# Side-chain swaps in a minibinder against a Type 11 methyltransferase

The target was a Type 11 methyltransferase from Clostridiaceae, possibly a single domain of it.

Target sequence: MGVFDLIAPVYGLFYSMQRKSFNEVLERLGEDIDFDNRKRILDAGCGTGALISVLSKGKRTVWGIDGSEKMLKVAGKKLKGKGIELFYGNVAKELPFRDKSFDMAISSYVAHGMVREDRISMYKELKRVTEGIVVIHDYNGVRSPLTSLVETLEGGDYFGFIKDPDGEMREVFSSVKILDAGKRSAWYVCVP

Starting binder: MRKRDLSPAEQEAGRLKGRILVFAEDNGIDISEFLTDDQREVFEETKKYFLALAGDDYDEYFN

The two are predicted to dock like this:
């Protein structure tokens, strides 16, 4: 059985769950970030494009960037005909956008996968390209055995990230407000 | 079955299923709303596998 046969149904399931979750969180927290007035949005580390598909409803322009050509190919298929621009790039390095190009940037479940140096680099670039707010959507430090094991197997820096996530963000941004997104996740709403 | 008897593809699929389980739990999503009966059985087995793997000293395991 090939990789496609084993993985494709799982990706489709995950995409649907992500869209549902993002819609529910935006409905609950949208006013806290003045979402109705955010018109030019960057999704940094956009993966398969689930968040983009939610953000691009209405009269919004959404850009996506991701370091995986495989993920961008999936996102391109999912977002076909929607006028979304997708870029290949490492979010921890110089982003291919001019200063203050977006009124909102968001990064969802990206930060915990990188070491501290790379997280800081990403925050600085998100600050550079964004004039409104930067939302870091990631873990809040409430642990569970399942989450701890899964993140260890992923090989990122989950345990390093959850030690002081908003502290690292405050090294770059002028302020950080923490909003509960889920039981073990938060929106860290950062002001450039 | 030993952990290394799985193909790379099977290992990747298992890790992705684990991420789905974590995402659903973390965000209060009832994963069963998205699953066929066959898929539900597979995800229950996957969850049991990860919990068994972490079941003893998982805090020490991650120190």
């Amino acid at each position: 059985m090939g990789v496609f046969d084993l993985i494709a149904p799982v990706y489709g399931l995950f995409y649907s769950m992500q869209r549902k979750s993002f819609n529910e969180v935006l409905e609950r927290l949208g006013e806290d970030i003045d979402f109705d007035n955010r018109k030019r949005i960057l999704d940094a580390g956009c993966g398969t494009g689930a968040l983009i598909s939610v953000l691009s409803k209405g009269k919004r322009t959404v850009w996506g960037i991701d370091g995986s050509e495989k993920m961008l190919k999936v996102a391109g298929k999912k977002l076909k005909g929607k006028g979304i621009e997708l870029f290949y790039g490492n979010v921890a390095k110089e982003l291919p956008f001019r200063d203050k190009s977006f009124d909102m940037a968001i990064s969802s479940y990206v930060a915990h996968g990188m070491v501290r140096e790379d997280r800081i680099s990403m925050y600085k670039e998100l600050k550079r390209v964004t004039e409104g707010i930067v939302v870091i959507h990631d873990y809040n430090g409430v642990r569970s055995p399942l989450t701890s094991l899964v993140e260890t197997l992923e090989g990122g820096d989950y345990f390093g990230f959850i030690k002081d996530p908003d502290g690292e963000m405050r090294e770059v941004f002028s302020s950080v407000k923490i909003l509960d997104a889920g039981k073990r996740s938060a929106w860290y709403v950062c002001v450039p | 079955m030993r952990k290394r008897d799985l193909s790379p593809a099977e290992q990747e699929a298992g890790r992705l299923k684990g991420r789905i389980l974590v995402f659903a739990e973390d965000n209060g999503i009832d994963i069963s709303e998205f699953l066929t009966d066959d898929q539900r059985e597979v995800f229950e087995e996957t969850k049991k596998y990860f919990l068994a793997l972490a079941g003893d000293d998982y805090d020490e395991y991650f120190n």

Every structure and binding outcome here was predicted by computation, and none was measured.

## Aspartate 26 to leucine, phenylalanine 34 to methionine

Asp26, in the binder's first helix, formed a salt bridge with target Arg184, while its loop residue Phe34 lay against target Leu13, Ser16, Met17 and Lys20. Predicted affinity was lower after these swaps, and the starting design remained the parent sequence. The variant could not be placed reliably; losing either the charge pair or the aromatic ring may have been responsible.

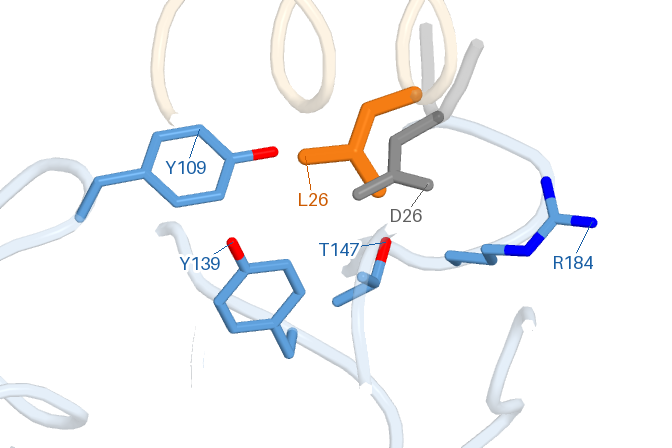
Aspartate 26 to leucine near target Tyr109 and Arg184, with the old side chain gray, the new one orange and target residues blue. Here and below, any dashes link polar atoms that lie close in one sampled model; only those that persist from model to model count as bonds in the text.

## Isoleucine 20 to valine, glutamine 39 to serine

Binder Ile20 touched target Val10, Leu13, Phe14 and Met17; Gln39, in the second helix, had no consistent partner. This variant was predicted to bind far better and became the parent sequence. Val20 retained target Phe14 and Met17, Ser39 met target Pro9, and binder Asp26 gained a hydrogen bond to target Tyr109 while losing its salt bridge. Smaller side chains may have let the helices settle closer, though neither swap was tested alone.

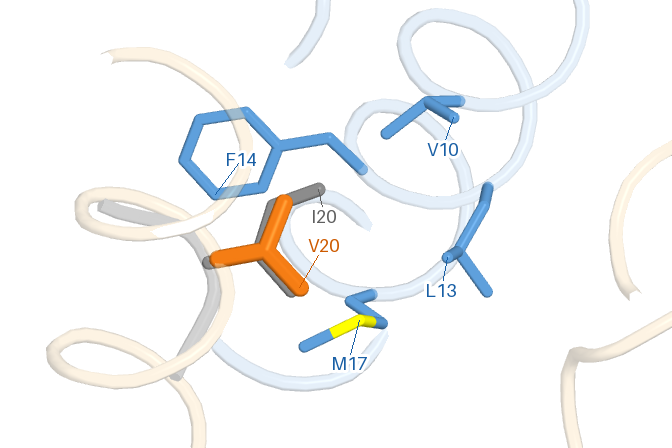
Isoleucine 20 to valine beside target Val10, Leu13, Phe14 and Met17.

## Valine 22 to alanine, glutamate 25 to lysine

Binder Val22 rested against target Leu146, Thr147 and Val150, and Glu25 paired with target Arg184. The swaps were expected to reduce affinity sharply and were dropped. No dependable pose emerged. Alanine offers less nonpolar surface, and lysine might have repelled the arginine.

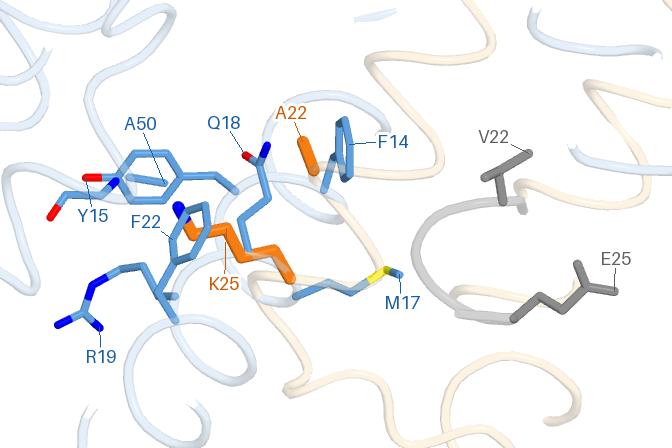
Valine 22 to alanine and glutamate 25 to lysine, overlaid on the parent pose, with target Phe14, Met17 and Gln18 drawn.

## Glutamate 25 to aspartate, aspartate 26 to asparagine

Besides its salt bridge, binder Glu25 hydrogen-bonded to target Ser144; Asp26 bonded to target Tyr109, Ser185 and the backbone of Lys183 and Arg184. Predicted affinity was essentially unchanged, so the parent sequence stood. Asp25 kept the salt bridge and Asn26 hydrogen-bonded to target Arg184, suggesting that conservative polar replacements sufficed.

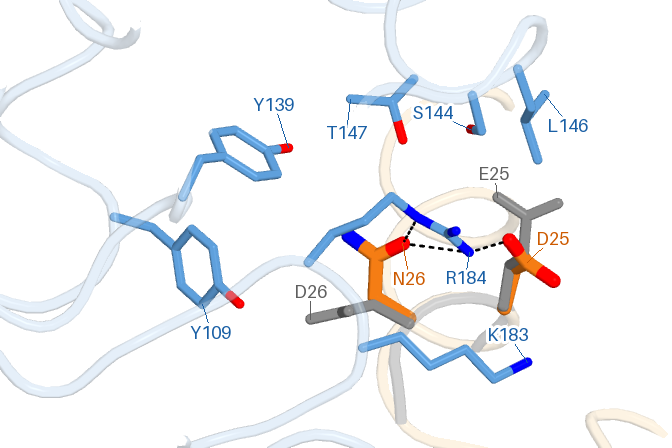
Glutamate 25 to aspartate and aspartate 26 to asparagine near target Ser144, Lys183 and Arg184.

## Glutamate 12 to leucine, phenylalanine 62 to histidine

Binder Glu12 touched target Val3 and hydrogen-bonded to Tyr11. In the binder's third helix, Phe62 covered target Pro145, Leu146 and Leu149. The modelled interface deteriorated greatly, and the variant was discarded. Its placement was uncertain, but leucine cannot supply that hydrogen bond, and histidine is rather polar for such a greasy patch.

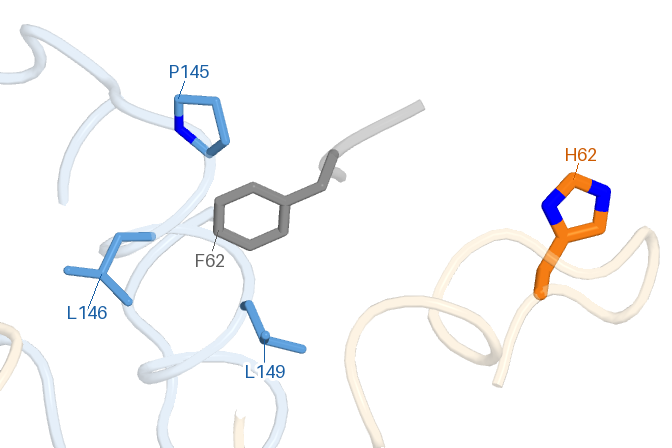
Phenylalanine 62 to histidine, overlaid on the parent pose, beside target Pro145, Leu146 and Leu149.

## Alanine 9 to glycine, phenylalanine 23 to asparagine, aspartate 26 to leucine

Binder Ala9 touched target Val3, Phe23 lay among target Phe14, Met17, Gln18, Ser21 and Tyr109, and Asp26 held its hydrogen bonds. Predicted affinity fell steeply, and none of the swaps was kept. No trustworthy pose resulted. Each could have contributed: glycine destabilizes helices, asparagine replaced a large hydrophobe, and leucine removed a polar group.

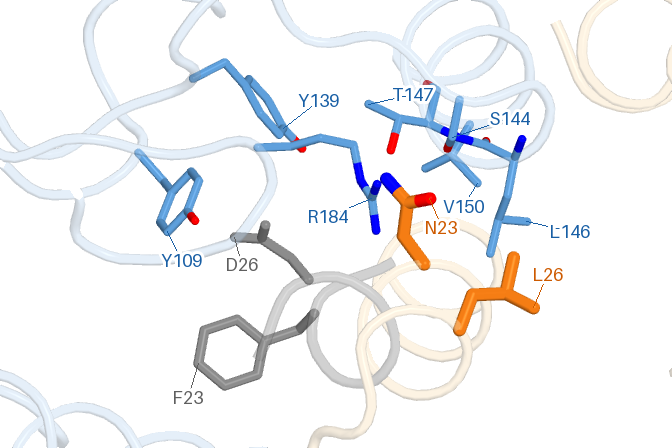
Phenylalanine 23 to asparagine and aspartate 26 to leucine, overlaid on the parent pose, with target Tyr109, Tyr139 and Arg184.

## Glutamate 10 to glutamine, valine 22 to glutamine

Binder Glu10 only grazed target Leu6, whereas Val22 sat against target Leu146, Thr147 and Val150. The variant was predicted to bind about as well as the parent sequence, which was retained. Gln10 had no steady partner. Gln22 still touched target Thr147 and Val150 and hydrogen-bonded to Tyr139 and Glu151, perhaps offsetting lost nonpolar contact.

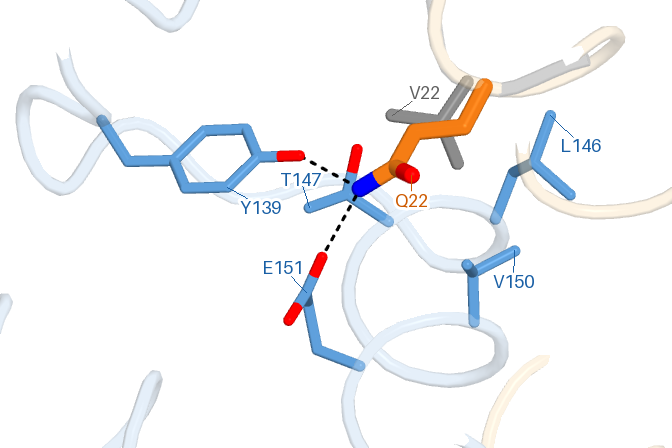
Valine 22 to glutamine among target Tyr139, Thr147, Val150 and Glu151.

## Glutamate 25 to lysine, aspartate 26 to asparagine, serine 39 to glutamine

Binder Glu25 and Asp26 engaged the target's Arg184 loop, and Ser39 touched target Pro9. Predicted affinity was much lower, and the variant was set aside. Lys25 lost the salt bridge, Asn26 bonded to target Thr147 and Arg184, and Gln39 scarcely reached target Pro9. Since Asn26 had been tolerated earlier, the charge reversal or the restored glutamine seemed likelier causes.

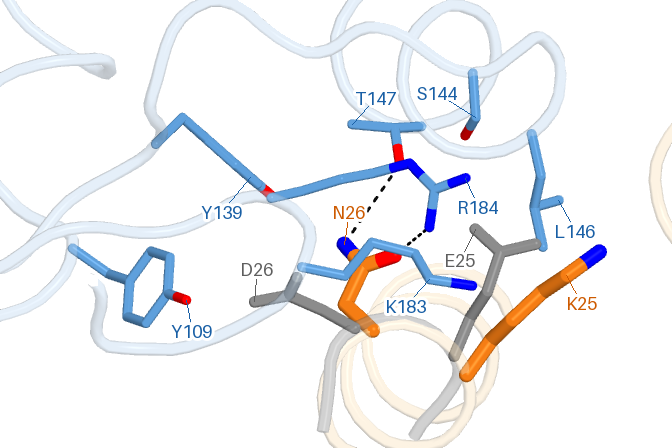
Glutamate 25 to lysine and aspartate 26 to asparagine near target Leu146, Thr147 and Arg184.

## Phenylalanine 34 to leucine, phenylalanine 50 to tryptophan, tyrosine 61 to leucine

Binder Phe34 touched target Ser16, Met17 and Lys20, and Phe50 met target Leu149, Val150 and Leu153. Binder Tyr61 covered target Pro145, Ser148 and Leu149 and hydrogen-bonded to Thr152. This combination was expected to reduce affinity greatly and was not kept. Trp50 preserved its partners, but Leu34 reached only target Leu13, and Leu61 only Pro145. The leucines probably could not match the rings' coverage.

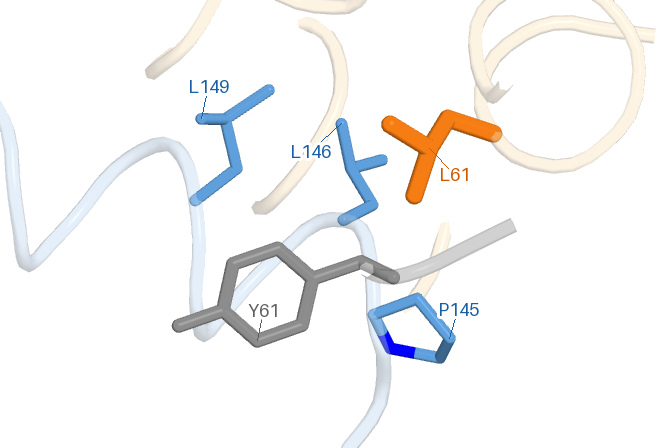
Tyrosine 61 to leucine, with the old binder overlaid on the new pose, near target Pro145, Leu146 and Leu149.

## Aspartate 26 to asparagine, isoleucine 29 to leucine, valine 42 to alanine

Binder Asp26 bonded to target Tyr109 and the Arg184 loop, Ile29 touched target Met17, and Val42 touched target Pro9 and Val10. The modelled interface improved, making this variant the parent sequence. Asn26 hydrogen-bonded to target Thr147 and Arg184, Leu29 kept Met17, and Ala42 met Leu6 and Pro9. Binder Ala9, Glu10 and Glu12 also gained contacts near the target's N-terminus. The smaller alanine may have eased that approach, but the credit could not be divided.

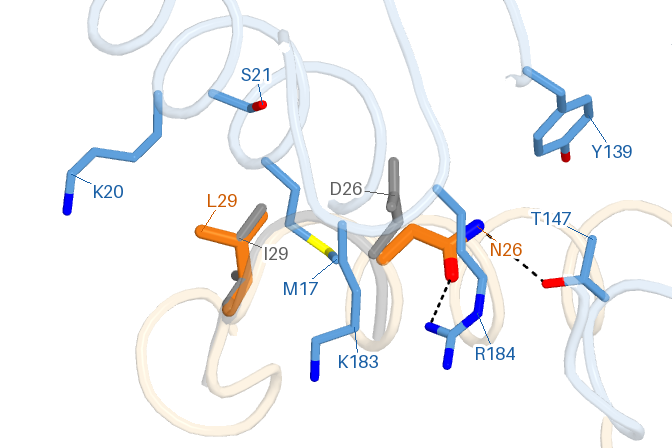
Aspartate 26 to asparagine and isoleucine 29 to leucine near target Met17, Thr147 and Arg184.

## Leucine 16 to asparagine, aspartate 57 to leucine

Binder Leu16 nestled against target Val10 and Tyr11, while Asp57 merely brushed target Leu149, Thr152 and Leu153. The variant was predicted to bind far worse and was dropped. It found no reliable position, plausibly because asparagine was too polar for the surface leucine had covered.

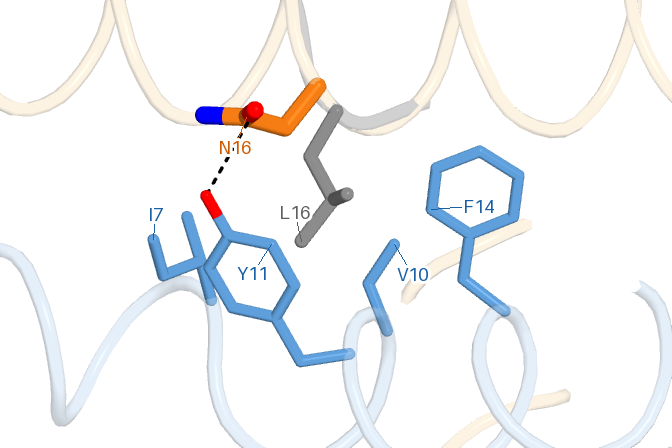
Leucine 16 to asparagine beside target Ile7, Val10, Tyr11 and Phe14.

## Phenylalanine 23 to leucine, aspartate 38 to glutamate

Binder Phe23 contacted target Phe14, Met17, Gln18 and Ser21; Asp38 skimmed target Pro9. Predicted affinity held roughly level, and the parent sequence stayed. Leu23 kept all but Ser21, and Glu38 remained peripheral. Position 23 apparently needed hydrophobic bulk more than an aromatic ring.

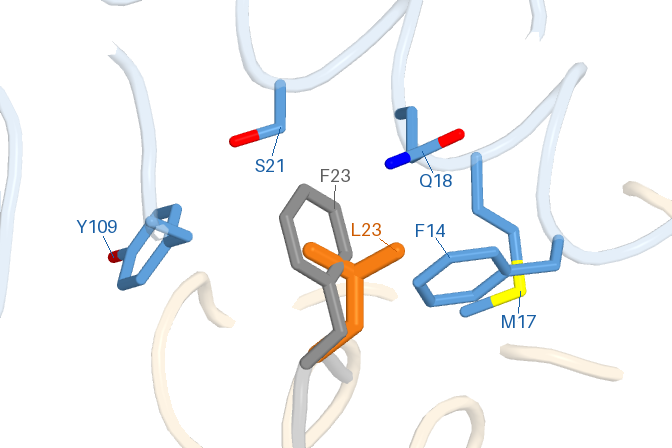
Phenylalanine 23 to leucine among target Phe14, Met17, Gln18 and Ser21.

## Glutamate 10 to glutamine, alanine 13 to leucine, aspartate 38 to glutamate

Binder Glu10 touched target Val3, Ala13 lightly met target Val3 and Ile7, and Asp38 skimmed target Pro9. The modelled interface deteriorated markedly, and the swaps were discarded. Leu13 reached target Val3, Leu6, Ile7 and Val10, yet binder Thr46 and Tyr49 lost contacts with that helix. Gln10 and Glu38 had each appeared in neutral variants, so the leucine may have acted as a wedge.

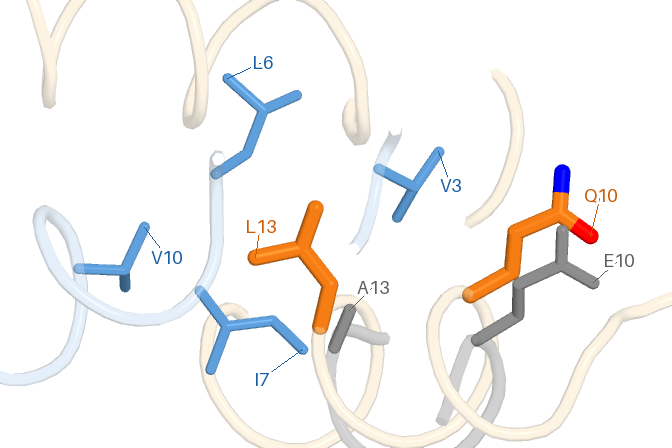
Glutamate 10 to glutamine and alanine 13 to leucine beside target Val3, Leu6, Ile7 and Val10.

## Leucine 21 to lysine, glutamate 25 to aspartate

Binder Leu21 made glancing contact with target Leu146, and Glu25 bonded to target Ser144 and Arg184. No appreciable change in affinity was predicted, and the parent sequence was kept. Lys21 leaned on target Leu146, while Asp25 lost both bonds. That salt bridge therefore seemed dispensable here, or its loss was compensated.

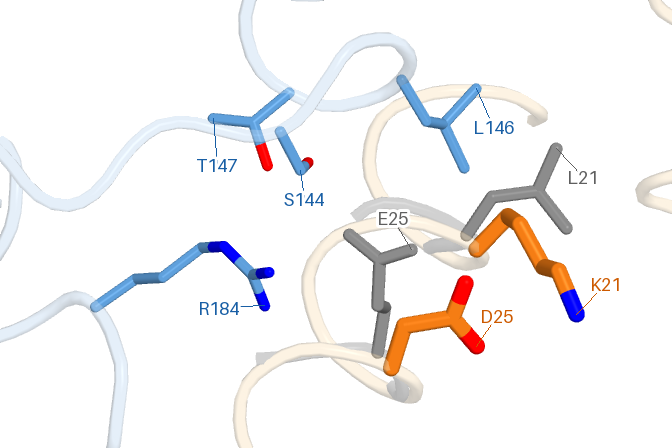
Leucine 21 to lysine and glutamate 25 to aspartate near target Ser144, Leu146 and Arg184.

## Leucine 16 to phenylalanine, alanine 42 to glutamine

Binder Leu16 touched target Val10 and Tyr11, and Ala42 touched target Leu6 and Pro9. These swaps were expected to reduce affinity and were not adopted. Phe16 additionally reached target Ile7 and Phe14, but Gln42 lost Leu6, and contacts near the target's N-terminus shifted. Extra bulk at either position may have disturbed the fit.

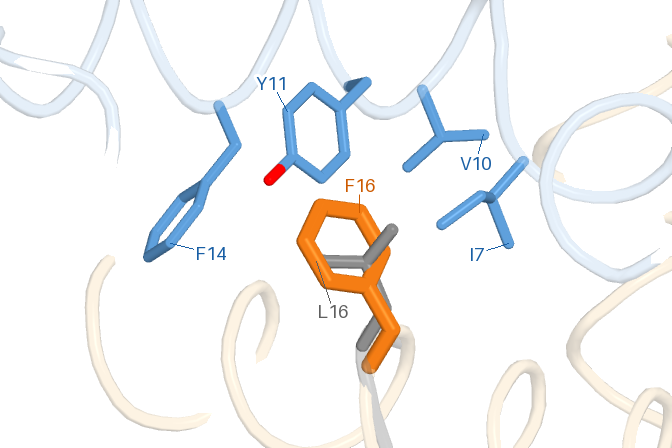
Leucine 16 to phenylalanine against target Ile7, Val10, Tyr11 and Phe14.

## Glutamate 12 to aspartate, leucine 35 to methionine, alanine 42 to leucine

Binder Glu12 touched target Ile7 and formed a salt bridge with Lys70; Leu35 met target Leu13, and Ala42 met target Leu6 and Pro9. Predicted affinity was lower, leaving the parent sequence in place. Asp12, probably too short, lost both partners, and Met35 only brushed target Leu13. Leu42 kept alanine's contacts.

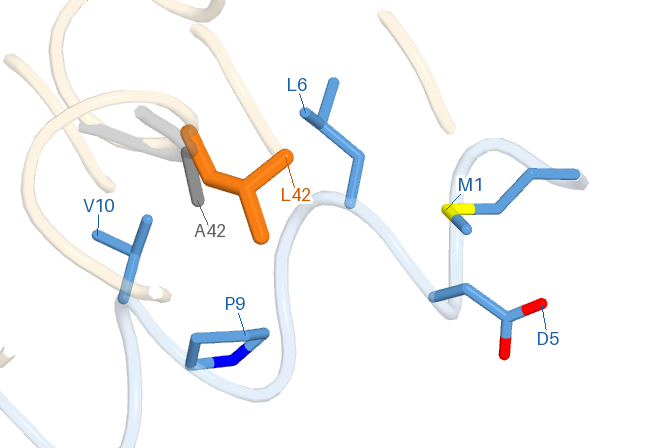
Alanine 42 to leucine near target Leu6, Pro9 and Val10.

## The final design and what the target favors

The best design was predicted to bind far better than the start, with a confidently modelled interface. It carried isoleucine 20 to valine, aspartate 26 to asparagine, isoleucine 29 to leucine, glutamine 39 to serine and valine 42 to alanine.

Final binder: MRKRDLSPAEQEAGRLKGRVLVFAENNGLDISEFLTDDSREAFEETKKYFLALAGDDYDEYFN

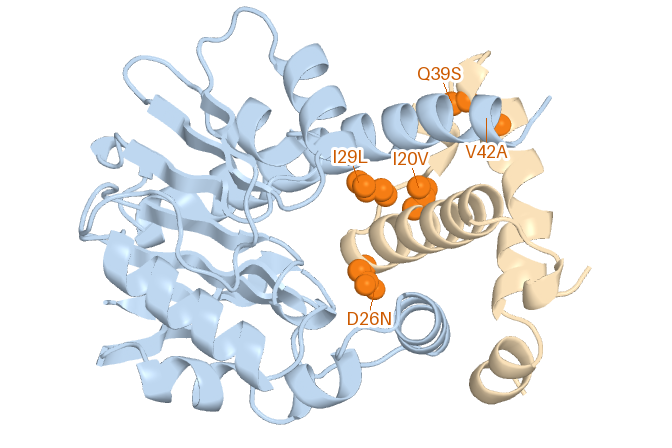
The final complex, with the target pale blue, the binder pale orange and the side chains that differ from the start as orange spheres.

Because swaps were always combined, the preferences at individual positions remain inferences. Along the target's N-terminal helices, the predictions favored hydrophobic binder residues: leucine at 16, valine at 20, phenylalanine or leucine at 23, and phenylalanine at 34. Small residues at binder positions 13, 39 and 42 appeared to leave room for a close fit. Over the target's Pro145 to Leu153 stretch, the favored design used aromatic Phe50, Tyr61 and Phe62, with valine at 22, where glutamine was also tolerated.

At the polar edges, the predictions favored glutamate at binder position 12, an acidic residue at 25, and asparagine or aspartate at 26. They argued against lysine at 25, leucine at 26, asparagine at 16 or 23, and added bulk at 13 or 42, even where a larger side chain touched more of the target.